# Reading a Nanobody Interface on a Uma2 Family Endonuclease

A single histidine stood out at this site. It sat on a strand, beside a helix rich in alanine and glutamate, and it offered a binder both a ring to pack against and a polar partner. The target was a Uma2 family endonuclease from a Myxococcales bacterium, possibly one domain of it. The binder was a nanobody, a single antibody domain that makes most of its contacts through three loops, CDR1 to CDR3. Every structure and binding effect described here was computed, not measured, and could be wrong.

Target sequence: MGEAAKKSKLTYAEYLALEEASEGRHEFIDGEAYAMAGGTSRHAVVGANVIAALAQALRGRRCFPVAGSQRIRVPATGGAFYADATVVCDRYVHADDDPDGLTNPTVIVEVLSPSTQDYDRGEKFEHYRLLPSLQHYLLVTATEQSIQHRQRTGDGWRITYHTDGALHLAALGIDLALDDVYANLDMVDGPAAE

Starting nanobody: QVQLVESGGGLVQAGGSLRLSCAASGRTSSIYIMGWFRQAPGKEREIVGAIGWRGGNTYYADSVRGRVTISRDYAQNTVYLQMNSLKPEDTAVYYCAALVYLSGSSKRVSINDNYWGQGTQVTVSS

Backbone model:
């Protein structure tokens, strides 16, 4: 028996209809919609901390972070995605075929879970790196204090790893302190042993 | 293994109203989204609207927004399309479709629209 009946891929318009009608969110890759998994409490706390830290550091500037309900449209690949945090500077630019699909993030942040980390490190980035505006991609580990920072260079991307202190987001002129990103996790796990 | 049966089509004057029904049977617990599509002669099939089976969120295409309402009756496993202020341009065969949540992928779930009704004709006279 071959594959299931040779079905048409979803058009982007059909994907948007699915997104509007569904209870959850889906990412769109090559005509297929993929349901997003829910996260843990640690994932949620780290995500909230990232938003709070970025918002505080960017106060008074024409850049600000938005949470995971913002769809990112990648015209070069036709894909659509949701990240845990997205920073836009000056003004939102939306795709012609998606009035809520953001095309110009400066920073994208993904909070890693065991079920999605390979995807976030690999395939998802292959889409994101084609956004001309993207300068920083952060992979924030929820299960331990570790951030991988990918920074756009002229011909590629520089990768650095951070387990303490702060990392510098040069495109925004701010620092992101790991203590801020990983705050309040004792509320989820309980107090650390002394 | 979802079966869909549409009913309620017919001839109606411009400005009138019509209510279509789509009765689902079989493995209805696997239904994720119910959608209404239409196809006019010589045109490609287009989405009219959709409803989330459990959550009830709706989508309507711009060409019909404000003139149609999709609702569902869990007890009857039925989805309705109420169409008001009908125009001759609304003349088409209307199809109900069920998108089911397909399991079995390693890390992600793909969704597709494998189940369709046979269609019901709506004709709007001017």
């Amino acid at each position: 028996m071959g594959e299931a009946a040779k079905k048409s891929k979803l058009t982007y318009a059909e994907y948007l209809a699915l997104e509007e009608a569904s209870e959850g969110r889906h990412e769109f890759i090559d005509g297929e919609a993929y349901a997003m998994a829910g996260g843990t409490s640690r994932h949620a706390v780290v995500g909230a901390n990232v938003i709070a830290a970025l918002a505080q550091a960017l106060r008074g500037r024409r850049c600000f972070p938005v949470a995971g309900s913002q769809r990112i449209r990648v015209p070069a690949t036709g894909g659509a995605f949701y990240a845990d945090a997205t920073v836009v500077c000056d003004r939102y630019v939306h795709a012609d075929d998606d009035p809520d699909g953001l095309t110009n993030p400066t920073v994208i942040v993904e909070v890693l879970s065991p079920s999605t980390q390979d995807y976030d490190r690999g395939e998802k980035f292959e889409h994101y790196r084609l956004l001309p505006s993207l300068q920083h991609y952060l992979l924030v580990t929820a299960t331990e204090q570790s951030i991988q920072h990918r920074q756009r260079t002229g011909d590629g991307w520089r990768i650095t790893y951070h387990t303490d202190g702060a990392l510098h987001l040069a495109a925004l002129g701010i620092d992101l302190a790991l203590d801020d990103v990983y705050a309040n996790l004792d509320m989820v796990d309980g107090p650390a042993a002394e | 293994q979802v079966q869909l049966v549409e009913s309620g089509g017919g001839l109606v004057q411009a400005g009138g109203s019509l209510r279509l029904s789509c009765a689902a049977s079989g493995r209805t617990s696997s239904i994720y989204i119910m959608g209404w599509f239409r196809q006019a002669p010589g045109k490609e099939r287009e989405i009219v609207g959709a409803i989330g089976w459990r959550g009830g969120n709706t989508y309507y295409a711009d060409s019909v927004r404000g003139r149609v309402t999709i609702s569902r009756d869990y007890a009857q496993n039925t989805v309705y399309l109420q169409m008001n202020s009908l125009k001759p341009e609304d003349t088409a065969v209307y199809y109900c479709a069920a998108l089911v949540y397909l399991s079995g992928s390693s890390k992600r779930v793909s969704i597709n629209d494998n189940y369709w009704g046979q269609g019901t004709q709506v004709t709007v006279s001017s």

Residues are numbered sequentially along each chain, not by an antibody scheme. The histidine is the target's His26. In the starting model, the binder's Tyr32 (CDR1) packed on it and hydrogen-bonded to it, while Ile33 sat against Leu18, Ala21 and Ser22. In CDR2, Asn57 packed on Ala21 and hydrogen-bonded to the backbone of Ser22, and Tyr59 lay on Ala17 and Glu20. In CDR3, Arg108 packed on the target's Tyr34 and Tyr119, Asn112 packed on Lys7, and Val109 and Ile111 paired backbone to backbone with Ala35 and Ala33. This design was the first running best.

## 1. Asn57 to Tyr

The first mutant carried one CDR2 substitution, Asn57 to Tyr. It was a predicted loss, so the running best stayed as it was. Asn57 had combined packing on the target's Ala21 with a hydrogen bond to the backbone of Ser22. Tyr57 spread over Ala21, Ser22 and Glu23 but lost that bond, and Ile33 lost its contact with Ser22. The wider packing probably did not repay the lost polar contact.

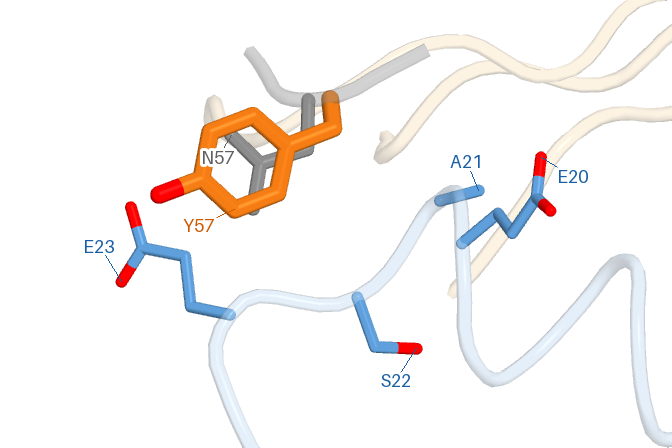
Close-up of Asn57 to Tyr, with the old side chain gray, the new one orange and the target's Glu20, Ala21, Ser22 and Glu23 blue. Each close-up shows one of several predicted models, with close polar atoms joined by dashes; some don't hold up in repeat predictions, and the text doesn't count them.

## 2. Gly55 to Asn and Ile111 to Met

This mutant paired Gly55 to Asn in CDR2 with Ile111 to Met in CDR3. The pair is computed to be unfavorable, and neither substitution was kept. Gly55 had only grazed the target's Glu23, whereas Ile111 had packed on His26 and paired with Ala33 through its backbone. Neither new side chain could be placed reliably, so the contacts do not explain the loss or divide it between the two.

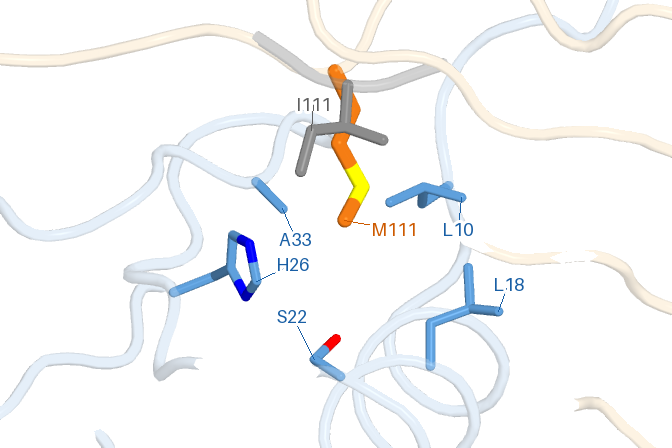
Close-up of Ile111 to Met, with the target's Leu10, Leu18, Ser22, His26 and Ala33.

## 3. Asn57 to Thr

Position 57 returned with a smaller residue, Asn57 to Thr, as the only substitution. The result was a large predicted loss, and Asn57 remained. Thr is polar but lacks the amide of Asn, which may have cost the links to the target's Ala21 and the Ser22 backbone. That is a cautious inference, because the model gave no dependable placement for Thr57.

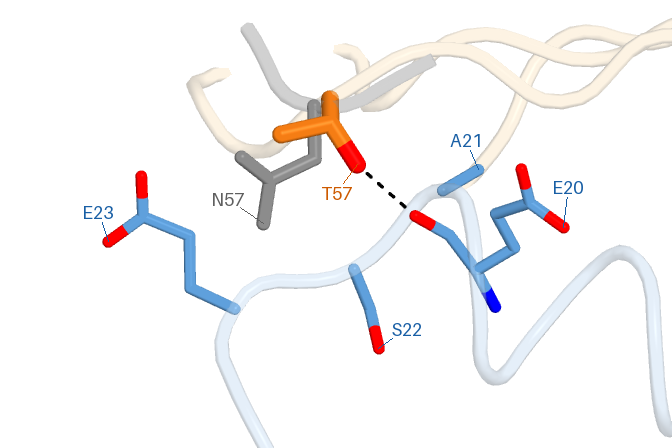
Close-up of Asn57 to Thr, with the target's Glu20, Ala21, Ser22 and Glu23.

## 4. Ala50 to Thr and Ile111 to Tyr

Here Ala50 to Thr, in CDR2, accompanied Ile111 to Tyr, in CDR3. Together they are computed to be strongly unfavorable, and the running best did not change. Ala50 had lightly touched the target's Ala21, and Ile111 had held its place against His26 and Ala33. Both replacements are bulkier, which may have been hard to fit, but neither was placed with confidence and their effects cannot be separated.

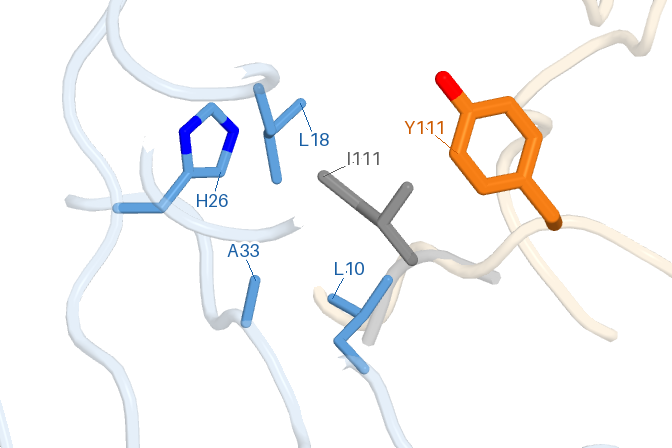
Close-up of Ile111 to Tyr, the variant laid onto the earlier design's pose, with the target's Leu10, Leu18, His26 and Ala33.

## 5. Tyr32 to Asp and Ile33 to Val

Two neighbors in CDR1 changed together: Tyr32 to Asp and Ile33 to Val. The pair brought a predicted gain and became the running best. Tyr32 had packed on the target's Leu18, Ser22 and His26. Asp32 gave up that packing for hydrogen bonds to Ser22, His26 and the backbone of Glu23, while Val33 kept all of Ile33's contacts. A small, charged side chain plausibly suited this polar patch, though the pair was never split. Elsewhere, Arg45 gained a hydrogen bond to the backbone of Lys9, Ile47 gained packing on Leu18, and Asn57 lost its bond to the Ser22 backbone. That bond, then, was not indispensable.

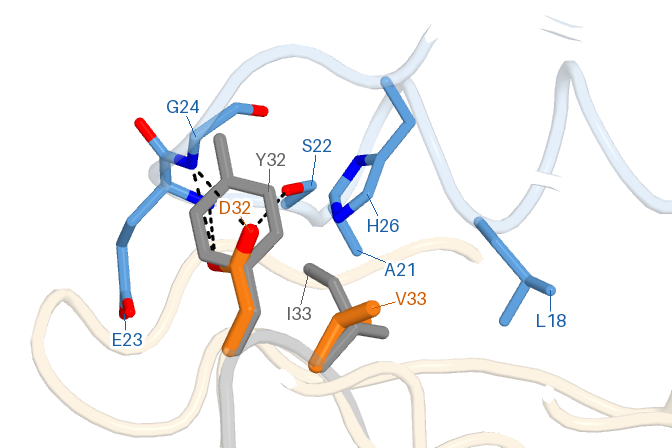
Close-up of Tyr32 to Asp and Ile33 to Val, the old binder laid onto the new pose, with the target's Leu18, Ala21, Ser22, Glu23, Gly24 and His26.

## 6. Tyr59 to Gln, Ser105 to Arg and Lys107 to His

This mutant joined Tyr59 to Gln in CDR2 with Ser105 to Arg and Lys107 to His in CDR3. It was a predicted loss, and all three were dropped. Tyr59 had packed on the target's Ala17; Gln59 moved to Glu20 and Ala21. Residue 105 had no lasting contact before or after, and residue 107 made only glancing ones. The whole binder shifted, and Asn57 lost Ala21 while Arg108 lost Tyr34. Losing the aromatic ring at 59 may have contributed, but the trio leaves this open.

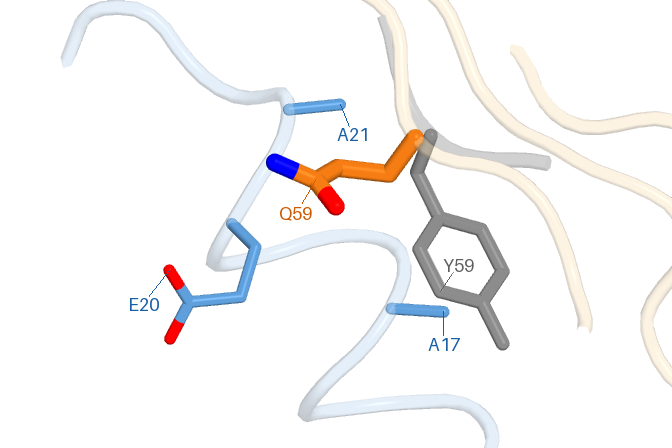
Close-up of Tyr59 to Gln, with the target's Ala17, Glu20 and Ala21.

## 7. Ser103 to Pro, Ile111 to Val and Asp113 to Phe

Three CDR3 substitutions came together: Ser103 to Pro, Ile111 to Val and Asp113 to Phe. The trio is computed to be favorable, and it was carried forward. In the running best, Ile111 had drifted onto the target's Leu10. Val111 packed on His26 and Ala33 and restored the backbone pairing with Ala33. Asp113 had merely brushed Lys6, whereas Phe113 packed on Leu10, a match of greasy surfaces that may have helped. Residue 103 made no lasting contact either way. The shifted pose had costs: Asp32 lost its bond to His26, Val33 its packing on Leu18, and Arg45 its bond to the Lys9 backbone.

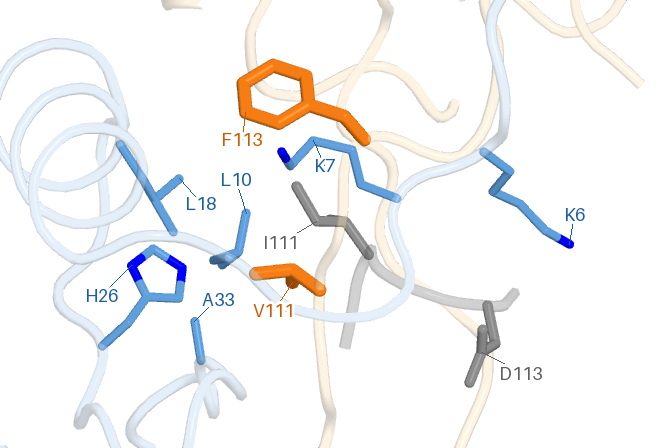
Close-up of Ile111 to Val and Asp113 to Phe, with the target's Lys6, Lys7, Leu10, Leu18, His26 and Ala33.

## 8. Leu99 to Arg, Tyr101 to Met and Arg108 to Lys

The next mutant combined Leu99 to Arg, Tyr101 to Met and Arg108 to Lys, all in CDR3. A predicted loss followed, and the running best stood. Arg108 had packed on the target's Tyr34 and formed a salt bridge with Glu123. Lys108 kept Tyr34, added Tyr119, and switched its salt bridge to Glu27. Arg99 stayed on Leu18 and gained His26, while Met101 lost Tyr101's light touches on Ser22, His26 and Ala35. With so many contacts gained, the contact picture does not explain the result.

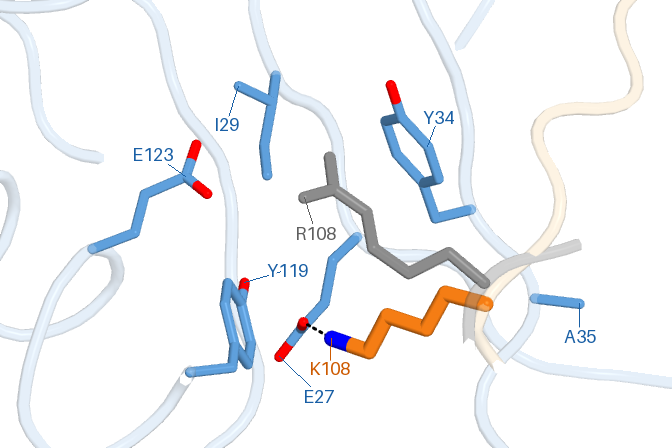
Close-up of Arg108 to Lys, with the target's Glu27, Ile29, Tyr34, Ala35, Tyr119 and Glu123.

## 9. Asn114 to Tyr

One CDR3 substitution stood alone here: Asn114 to Tyr. It gave a predicted gain, and Tyr114 joined the running best. Asn114 had brushed the target's Lys6; Tyr114 lightly touched Ala4, Ala5 and Lys7. The larger ring probably covered more of this loop, though such light contacts explain the gain only in part. The credit does belong to this residue, since nothing else changed.

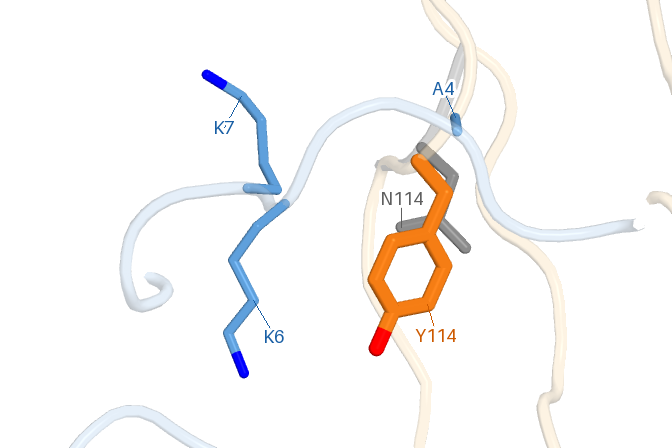
Close-up of Asn114 to Tyr, with the target's Ala4, Lys6 and Lys7.

## 10. Asp32 to Glu, Asn57 to Asp and Tyr59 to Thr

This mutant brought together Asp32 to Glu in CDR1 with Asn57 to Asp and Tyr59 to Thr in CDR2. It is computed to be unfavorable, and none was retained. Glu32 kept the hydrogen bond to the target's Ser22, and Thr59 still packed on Ala17 and Glu20. The visible change was at 57, where packing on Ala21 thinned to a light touch on Ala21 and Glu20. A negative charge near Glu20 may have been unwelcome, though the other two substitutions could also have mattered.

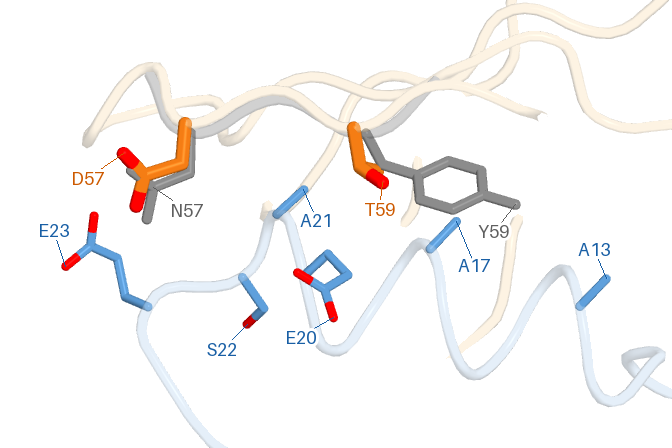
Close-up of Tyr59 to Thr and Asn57 to Asp, with the target's Ala13, Ala17, Glu20, Ala21, Ser22 and Glu23.

## 11. Leu99 to Asp, Arg108 to Gln and Tyr115 to Arg

CDR3 changed at three places: Leu99 to Asp, Arg108 to Gln and Tyr115 to Arg. The outcome was a large predicted loss, leaving the running best in place. Gln108 still packed on the target's Tyr34 but, being uncharged, could not keep the salt bridge with Glu123, which may be part of the cause. Asp99 remained on Leu18, and Arg115 lost a faint touch on Ala4. Tyr101 also lost Ala35, and Val111 lost Ala33.

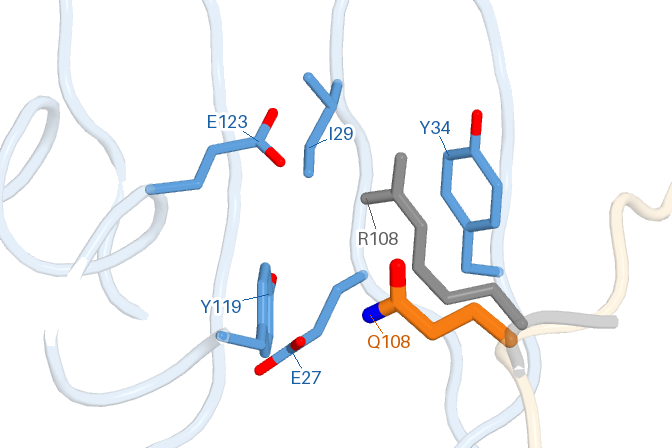
Close-up of Arg108 to Gln, with the target's Glu27, Ile29, Tyr34, Tyr119 and Glu123.

## 12. Asp32 to Phe and Gly55 to Asp

Asp32 to Phe, in CDR1, was joined by Gly55 to Asp, in CDR2. The pair is computed to be strongly unfavorable, and it was set aside. Phe32 cannot hydrogen-bond through its side chain, so the link to the target's Ser22 vanished and no lasting contact replaced it. Asp55 packed on Glu23, bringing two negative charges close. Either change could plausibly have hurt; their shares are unknown.

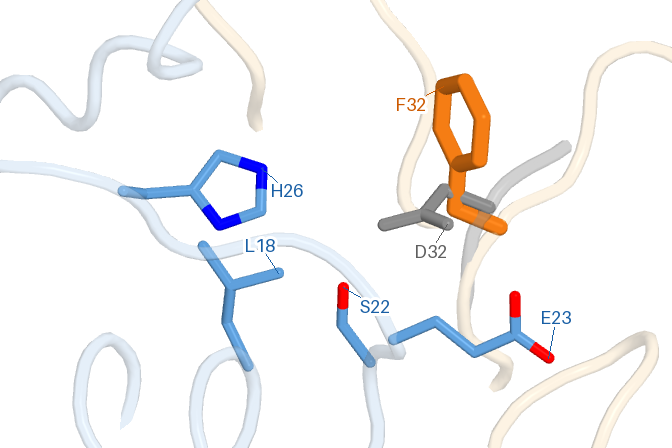
Close-up of Asp32 to Phe, with the target's Leu18, Ser22, Glu23 and His26.

## 13. Ala50 to Met and Arg108 to Ser

This mutant paired Ala50 to Met in CDR2 with Arg108 to Ser in CDR3. It was a predicted loss, and both original residues stayed. Met50 gained firmer packing on the target's Ala17. Ser108, short and uncharged, only grazed Tyr34 and lost the salt bridge with Glu123, a likely contributor. The framework residues Phe37 and Ile47 also came away from Glu14.

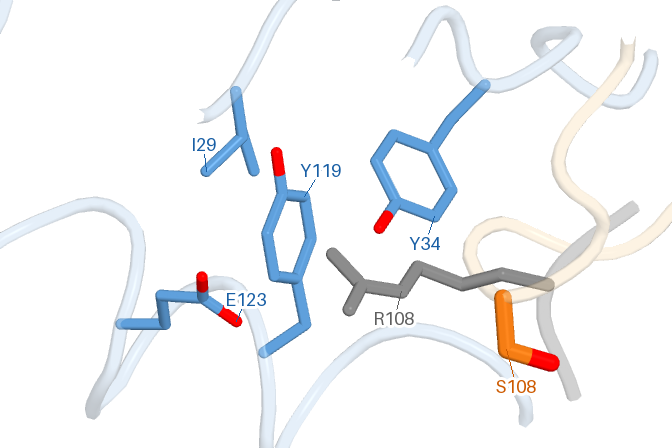
Close-up of Arg108 to Ser, with the target's Ile29, Tyr34, Tyr119 and Glu123.

## 14. Ala50 to Lys, Tyr59 to Trp and Ser110 to Leu

Three larger side chains arrived at once: Ala50 to Lys and Tyr59 to Trp in CDR2, and Ser110 to Leu in CDR3. A large predicted loss resulted, and the running best was unchanged. Before, Ala50 had touched the target's Ala17 and Ala21, Tyr59 had packed on Ala17 and Glu20, and Ser110 on Tyr34. Added bulk may have disturbed this fit, but none of the new side chains had a trustworthy position.

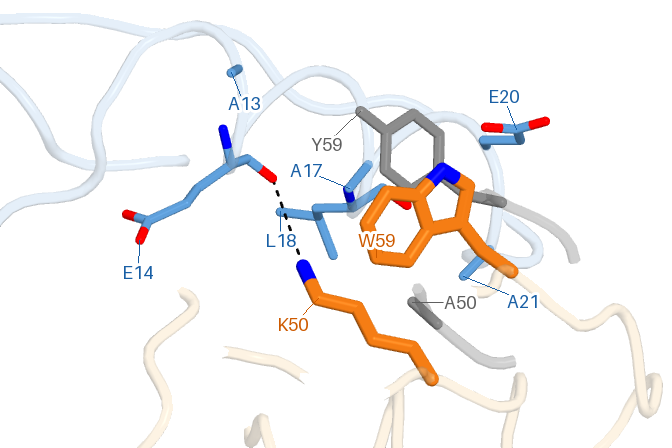
Close-up of Tyr59 to Trp and Ala50 to Lys, with the target's Ala13, Glu14, Ala17, Leu18, Glu20 and Ala21.

## 15. Tyr59 to Met, Ser110 to Glu and Tyr114 to Phe

This mutant combined Tyr59 to Met in CDR2 with Ser110 to Glu and Tyr114 to Phe in CDR3. It is computed to be strongly unfavorable, so none was adopted. Met59 kept the target's Ala17 and Glu20, and Phe114 packed on Leu10 and Leu18. Glu110, however, only grazed Tyr34 and Ala35, and the binder shifted, with Leu99 losing Leu18 and Tyr101 losing Ala35. The new contacts evidently did not compensate, but no single substitution can be blamed.

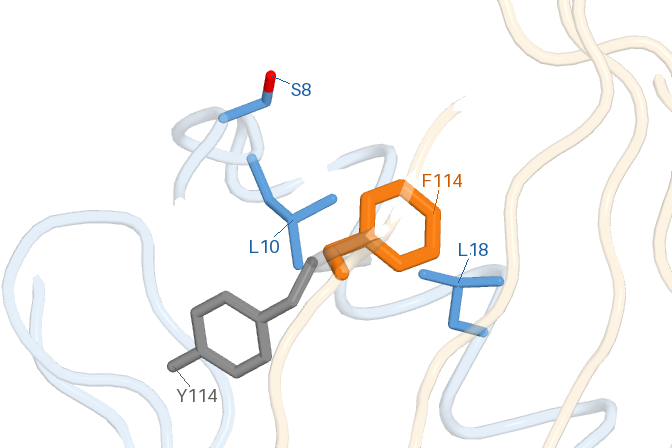
Close-up of Tyr114 to Phe, the old binder laid onto the new pose, with the target's Ser8, Leu10 and Leu18.

## The overall best

The best design was the mutant from trial 9, carrying Asp32, Val33, Pro103, Val111, Phe113 and Tyr114. It is predicted to bind far better than the start, and its interface was modelled with confidence.

Final nanobody: QVQLVESGGGLVQAGGSLRLSCAASGRTSSIDVMGWFRQAPGKEREIVGAIGWRGGNTYYADSVRGRVTISRDYAQNTVYLQMNSLKPEDTAVYYCAALVYLPGSSKRVSVNFYYWGQGTQVTVSS

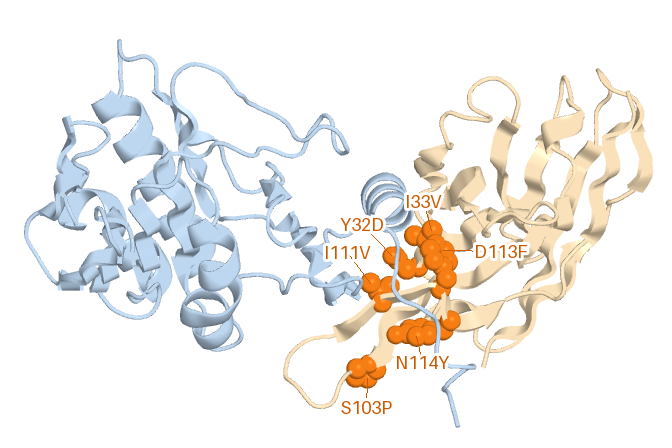
The whole final complex, with the target pale blue, the binder pale orange and the side chains that differ from the start shown as orange spheres.

## What this target wants from a binder

The predictions favor a small, acidic residue at 32, facing the target's Ser22. Asp entered with Val33 in a gain, while Glu and Phe appeared only in losing combinations. At 57 they favor Asn against Ala21: Tyr and Thr each lost alone, the clearest evidence at any position, and Asp lost in company.

Along CDR3, they favor Val at 111, against His26 and Ala33, and a greasy ring at 113 on Leu10, though these arrived together. Tyr114, tested alone, is the best-supported gain. Arg108 is favored for joining Tyr34 packing to a salt bridge with Glu123; Lys, Gln and Ser all lost there, always with other changes.

Tyr59 on Ala17 and Glu20, Leu99 on Leu18 and Ser110 on Tyr34 also look worth keeping, as every mutant that replaced them lost, though never singly. The predictions advise against bulk at 50, and against added negative charge at 55 or 57, near Glu20 and Glu23. The broader lesson is that more contacts did not guarantee a better predicted binder: the kind of contact, and whether the rest of the interface stayed in place, seemed to matter as well.